The target is a PIN domain-containing protein from Verrucomicrobiales.

Target sequence: MFVILDTNHYREMLLGTPLGDGLTARMQEREADVFTSIVTVQEITQGWTSEINRRKSGRDQIKAYAQFENAIHDFADITILPFDQEAAEEFHRLEKLRIRIGTMDLKIAAIASSHDALLLSRNLVDFQQVPGLRVENWLD

Starting minibinder sequence: NYVFKSKEDRIEAKQSAHAMMSEMLRFKKKLRQSGLSLEDKIKGLEALAEELEKEAEEYGPEFVEQLKQAYERALYRLKNGQ

The two are predicted to dock like this:
């Protein structure tokens, strides 16, 4: 089973919360091959750069930079799916359907569809608008 | 010269190749956490990579090359304690 994590699923898995432990157990039960997308990596990275910039320059940024460094190291332990030619073609196809979700979410959907993958997300309302996309919430 | 029969066959090949890359990463992590010598860790990683690259031949040279690159990256990280 080919599974792609969005930001929420990825974070819960890494943090090993009770929800994350349940997610990991379900992945093992389903014998899932687990991935994330480069767009999810982009979203996480943008979140950390924003958090760093929110702090006063200097000592108040030490902890945020350390957390960002840990996040970069964590990406080395998961296979990250690219925004390749097939994903770009699928993205343009989906754009023509005028689906009203954010551009980054539409790119995630395009990557998932180009792999015929199951997307794991809490945002079922948005992703269920995408025709042919398989999406489930394994956290709740 | 390599040509996929259909879009669906290319999708399956991509899935298989990325699953193989994921398997290599998991194995590298297991080796890093083991008590094996560096030389034995390298031998183990190389043996898995050779097996996966052979299996990937049925999916075409693009994916064989991607697996070779994934192996080189995993090897570099293993040698540097990562």

All structures and effects on binding below are computed estimates, plausible but not measured.

The first candidate puts leucine in place of the binder's Gln15 and histidine in place of Leu25, both in helix 1. Gln15 rests on the target's Phe2 and hydrogen-bonds to its His115 backbone, while Leu25 touches target Ile78. The predicted hold on the target is looser. No reliable pose emerges, but leucine's side chain cannot make glutamine's hydrogen bond, which may contribute.

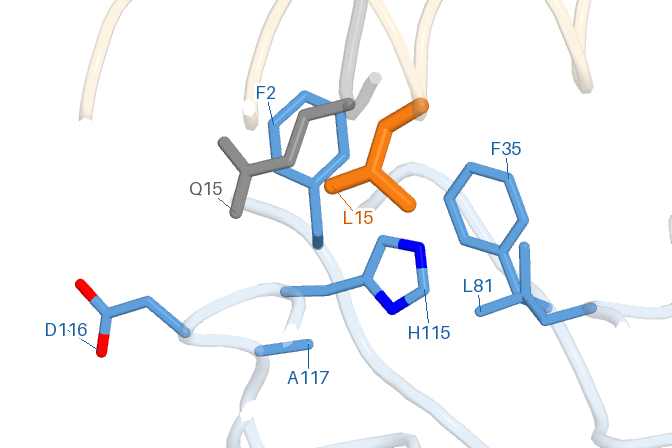
Leucine in place of Gln15 near target Phe2 and His115, with the old side chain gray, the new one orange and target residues blue. These views use one predicted model apiece and draw its polar contacts as dashes; the text goes by what most predictions agree on, which may be fewer bonds.

Next, methionine stands in place of His18 and tyrosine in place of Leu25. His18, also in helix 1, lies against the target's hydrophobic Phe2, Phe35 and Leu81. In short, binding is likely unchanged, and the starting design remains the incumbent. The candidate's placement is uncertain, so contacts cannot explain the tie.

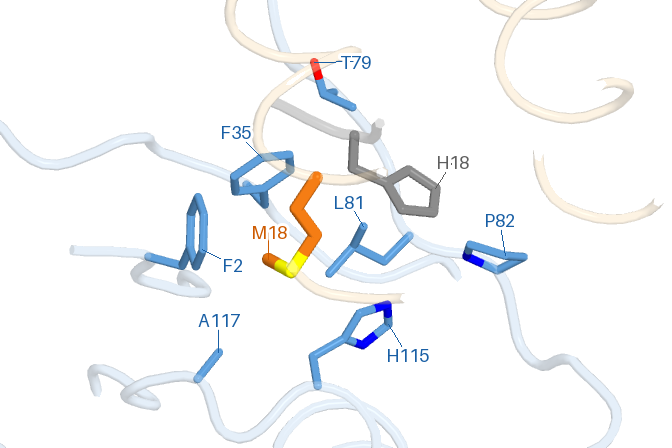
Methionine in place of His18, with target Phe2, Phe35 and Leu81.

Isoleucine in place of His18 is paired with threonine in place of Met21, which only grazes target Thr79. This amounts to a predicted setback. There is no dependable pose, though both new residues are β-branched and may suit a helix poorly.

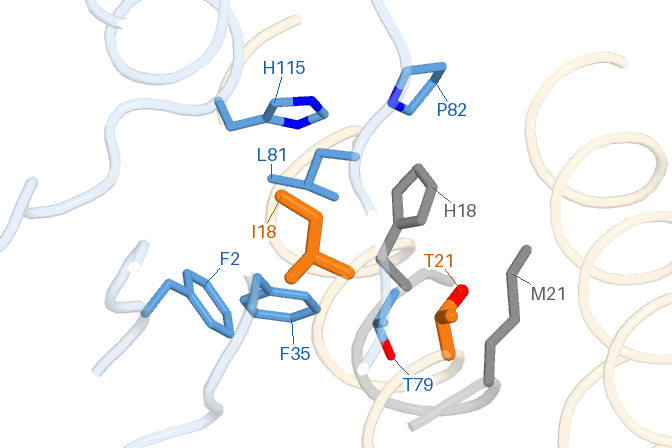
Isoleucine in place of His18 and threonine in place of Met21, near target Phe35 and Thr79.

Another candidate has aspartate in place of Gln15 and tyrosine in place of Arg77, a helix 3 residue that leans on target Ala76. The modelled grip loosens. The binding geometry is unresolved, but aspartate may be too short, and wrongly charged, to bond with the target backbone as glutamine does.

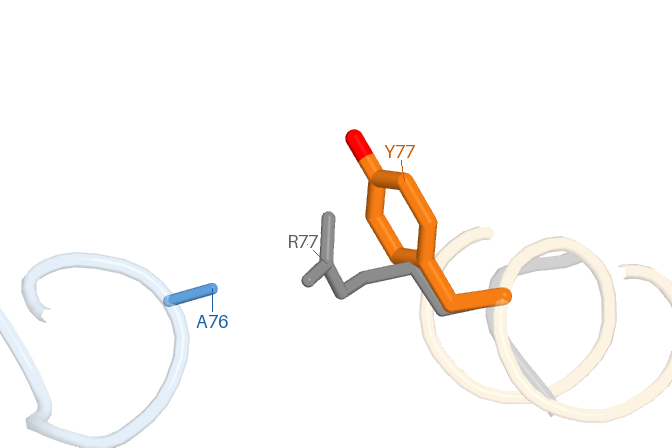
Tyrosine in place of Arg77 beside target Ala76, overlaid on the incumbent's pose.

Lysine in place of Arg10 comes with alanine in place of Lys14. Both original helix 1 residues form salt bridges with target Glu86, and Lys14 also reaches the target's Asp84 and His115. The likely result is worse binding. No pose is convincing, although removing a positive charge beside this acidic patch is a plausible cause.

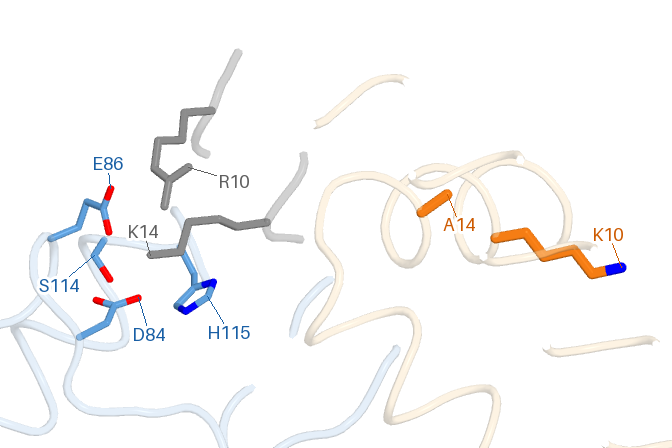
Lysine in place of Arg10 and alanine in place of Lys14, overlaid on the incumbent's pose near target Asp84 and Glu86.

Glutamate in place of Ile11, which touches target His115, accompanies valine in place of Leu25, the neighbor of target Ile78. Overall, the prediction is a setback. The complex is poorly defined, but both replacements reduce the nonpolar surface available for packing.

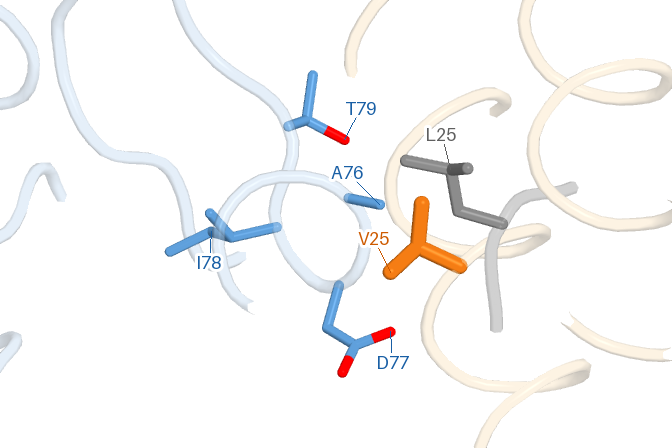
Valine in place of Leu25, with target Asp77 and Ile78.

Tyrosine in place of Lys14 is combined with phenylalanine in place of Leu25, altering the residues that face the target's acidic patch and Ile78. The expected hold is looser. The model offers no firm placement, though tyrosine cannot preserve lysine's salt bridges.

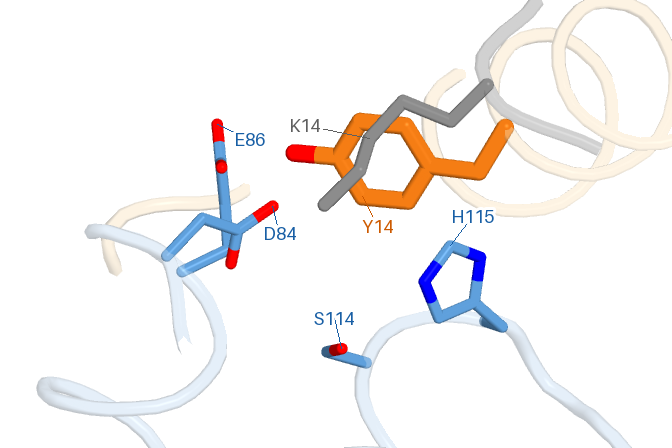
Tyrosine in place of Lys14, overlaid on the incumbent's pose near target Asp84 and Glu86.

Threonine in place of Ile11 and methionine in place of Gln15 change two neighbors of target His115. Put briefly, binding is predicted to worsen. The pose is again doubtful; a smaller contact surface and the missing glutamine amide could each matter.

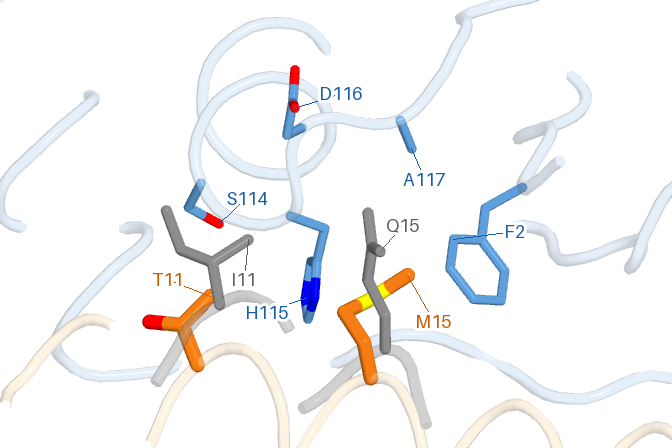
Threonine in place of Ile11 and methionine in place of Gln15, with target Phe2 and His115.

Histidine in place of Arg10, the partner of target Glu86, is tested alone. It registers as a computed setback. No trustworthy pose results, but histidine is shorter and mostly uncharged, so it probably cannot sustain the salt bridge.

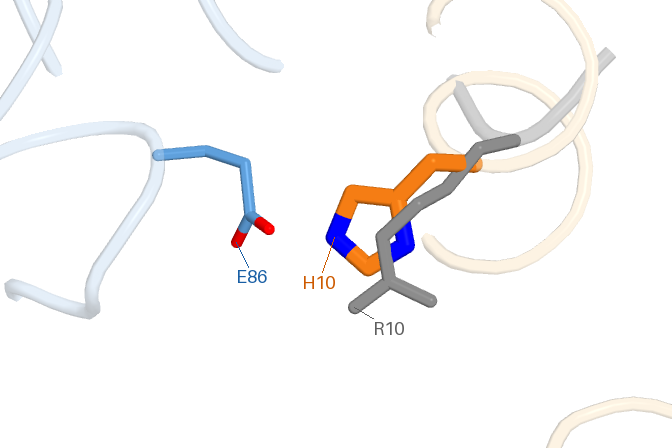
Histidine in place of Arg10, beside target Glu86.

Tyrosine in place of His18 changes the ring lying against target Phe2, Phe35 and Leu81. The predicted hold is far tighter, and this candidate becomes the incumbent. Tyr18 keeps those contacts and extends to the target's Pro82 and His115. Its larger ring probably covers this mostly hydrophobic surface more fully than the small, polar imidazole.

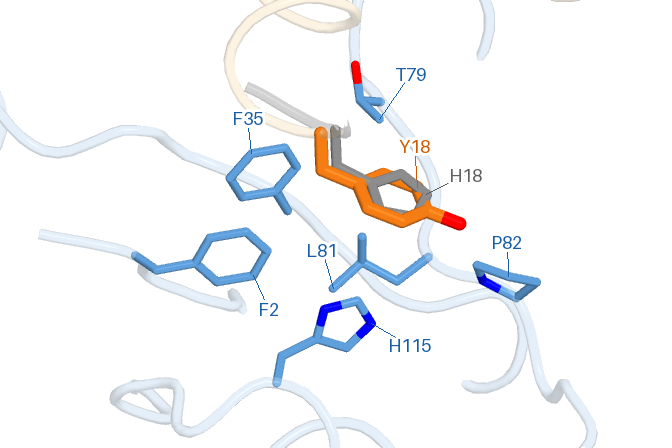
Tyrosine in place of His18, among target Phe2, Phe35, Leu81, Pro82 and His115.

On that background, isoleucine in place of Tyr18 joins lysine in place of Arg77, changing the contacts with the target's hydrophobic patch and Ala76. The upshot is likely much worse binding. No credible pose remains. Loss of the broad ring is the suspected cause, although this pair does not isolate it.

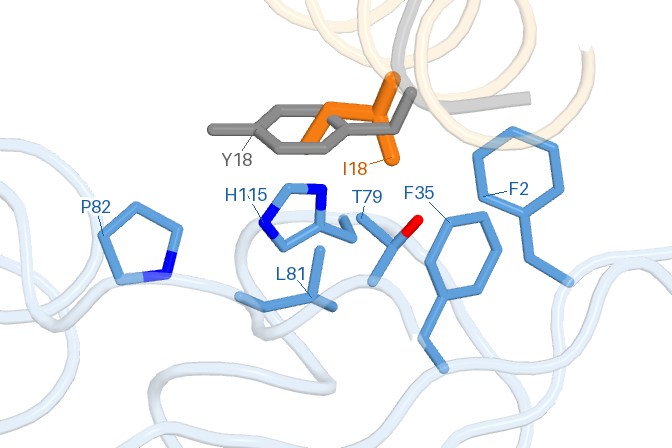
Isoleucine in place of Tyr18, with target Phe2, Phe35 and Leu81.

The next candidate carries glutamate in place of Met21 and asparagine in place of Ser22. Met21 only brushes target Thr79, while Ser22 touches target Phe35 and shares a backbone hydrogen bond with Thr79. The verdict is a predicted improvement, and both replacements enter the incumbent. Glu21 settles against Thr79. Asn22 retains Phe35 and hydrogen-bonds to both Thr79 and the target's Val34 backbone. An amide can donate and accept hydrogen bonds, which may let it bridge this strand and loop, but the two replacements share the credit.

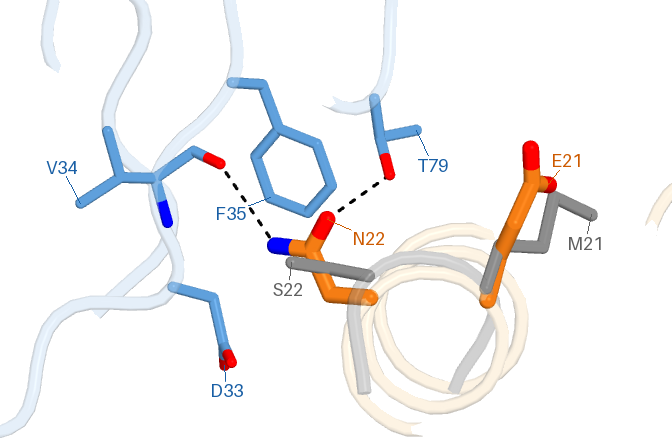
Glutamate in place of Met21 and asparagine in place of Ser22, with target Val34, Phe35 and Thr79.

Aspartate in place of Glu21, which rests on target Thr79, is tried with phenylalanine in place of Leu25, now touching target Asp77 and Ile78. The modelled grip is much looser. Phe25 keeps leucine's partners, but the shorter Asp21 scarcely reaches Thr79. Elsewhere, binder Ala19 gains contact with target Phe2, while Asn22 loses its bond to target Val34 and Lys29 leaves target Asp77. Together these changes suggest that helix 1 sits less favorably.

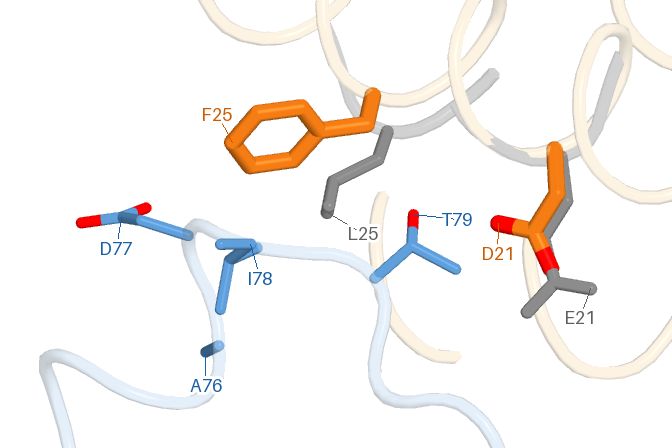
Aspartate in place of Glu21 and phenylalanine in place of Leu25, near target Asp77, Ile78 and Thr79.

Lysine in place of both Arg10 and Arg77 conserves the charges facing target Glu86 and Ala76. In brief, worse binding is expected. Lys10 keeps the salt bridge but no longer packs against Glu86, and Lys77 still touches Ala76. Arginine's broad guanidinium group may supply contact that charge alone does not.

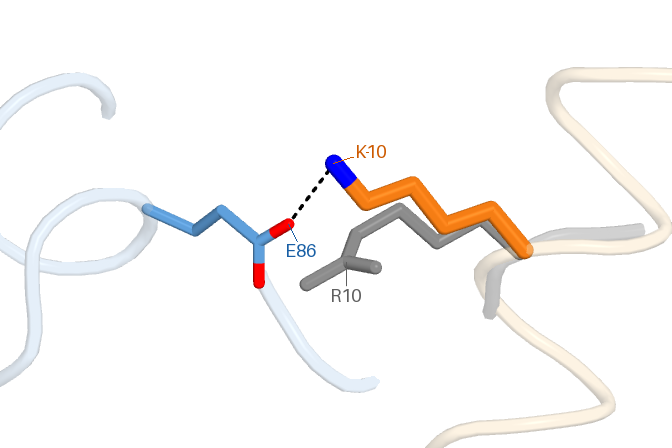
Lysine in place of Arg10, beside target Glu86.

Isoleucine in place of Ala19 comes with valine in place of Leu67. Ala19 hardly reaches target Asp33 and Phe35, and Leu67, in helix 3, has no consistent contact with the target. On balance this is a computed improvement, and both replacements are carried forward. Ile19 lies against target Phe2 and Asp33, plausibly filling space that alanine leaves empty. Binder Arg77 gains a hydrogen bond to the target's Ala76 backbone, while Tyr18 loses contact with target Thr79. Val67 stays off the interface, though an indirect contribution cannot be excluded.

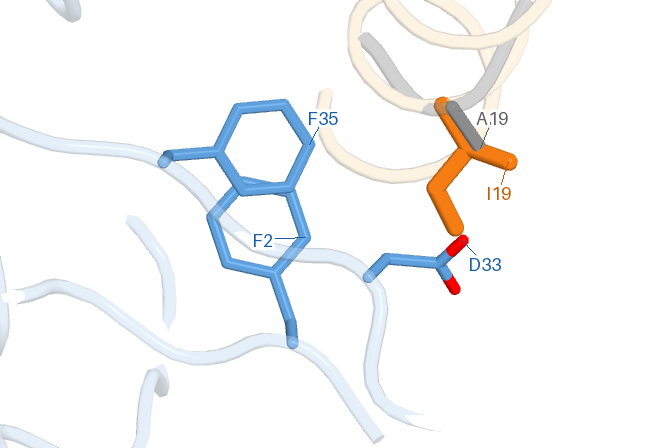
Isoleucine in place of Ala19, with target Phe2, Asp33 and Phe35.

Phenylalanine in place of Leu25, which still contacts target Asp77 and Ile78, is now tested alone. The predicted hold loosens. Phe25 gives up both partners and only skims target Thr79, and binder Lys29 also leaves Asp77. A new salt bridge from binder Lys28 to Asp77 and renewed contact between Tyr18 and Thr79 apparently do not compensate. The rigid ring may fit this target loop less comfortably than leucine.

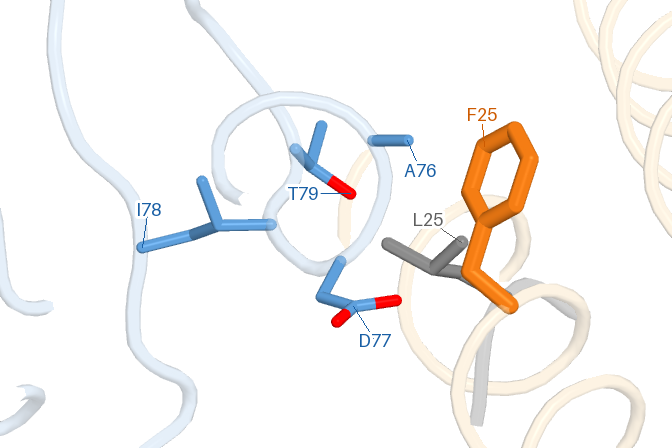
Phenylalanine in place of Leu25, with target Asp77, Ile78 and Thr79.

Tryptophan in place of Tyr18 enlarges the ring that spans target Phe2, Phe35, Leu81, Pro82 and His115. The short answer is likely no change, so the incumbent keeps tyrosine. Trp18 preserves these contacts and adds target Thr79, which gains packing from binder Asn22 but loses it from Glu21. The extra bulk seems to redistribute contact without a net benefit.

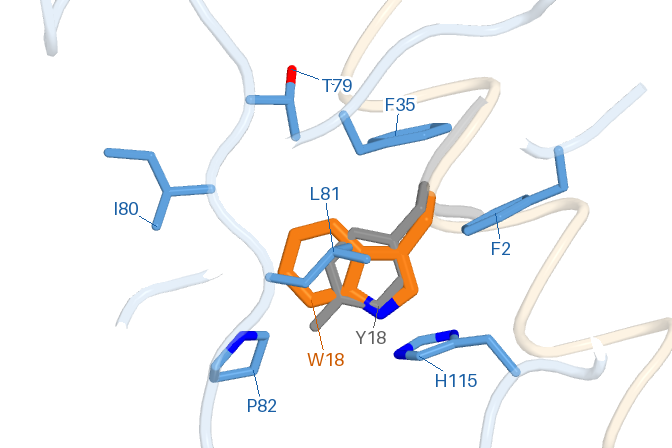
Tryptophan in place of Tyr18, among target Phe2, Phe35, Thr79, Leu81, Pro82 and His115.

The best design therefore carries Tyr18, Ile19, Glu21, Asn22 and Val67. It is predicted to bind far better than the starting design, and its interface is modelled with confidence.

Final sequence: NYVFKSKEDRIEAKQSAYIMENEMLRFKKKLRQSGLSLEDKIKGLEALAEELEKEAEEYGPEFVEQVKQAYERALYRLKNGQ

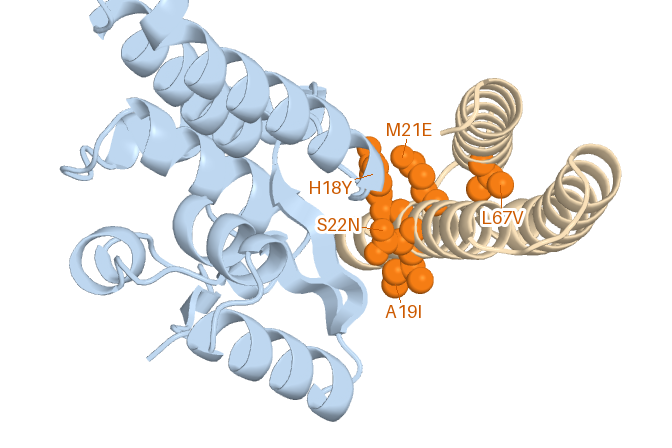
The final complex, with the target pale blue, the binder pale orange and side chains that differ from the start as orange spheres.

The predictions favor a binder whose helix 1 presents a large aromatic residue at position 18, tyrosine or tryptophan, to the target surface around Phe2, Phe35 and Leu81. Beside it, they favor isoleucine at 19 against target Phe2 and Asp33, and glutamate at 21 with asparagine at 22 for target Thr79 and the Val34 backbone, although these gains come from paired replacements. Arg10 and Lys14 complement the target's acidic Asp84 and Glu86, while Ile11 and Gln15 meet its His115. At the other end, Leu25, Lys29 and Arg32 engage the target's Asp77 and Ile78, and binder Arg77 adds a backbone hydrogen bond to target Ala76.

The predictions argue against histidine at 10 and phenylalanine at 25. Less decisively, because they were tested only in pairs, they disfavor removing the charge at 14, the amide at 15 or the ring at 18, shortening Glu21, and trading the two arginines at 10 and 77 for lysine.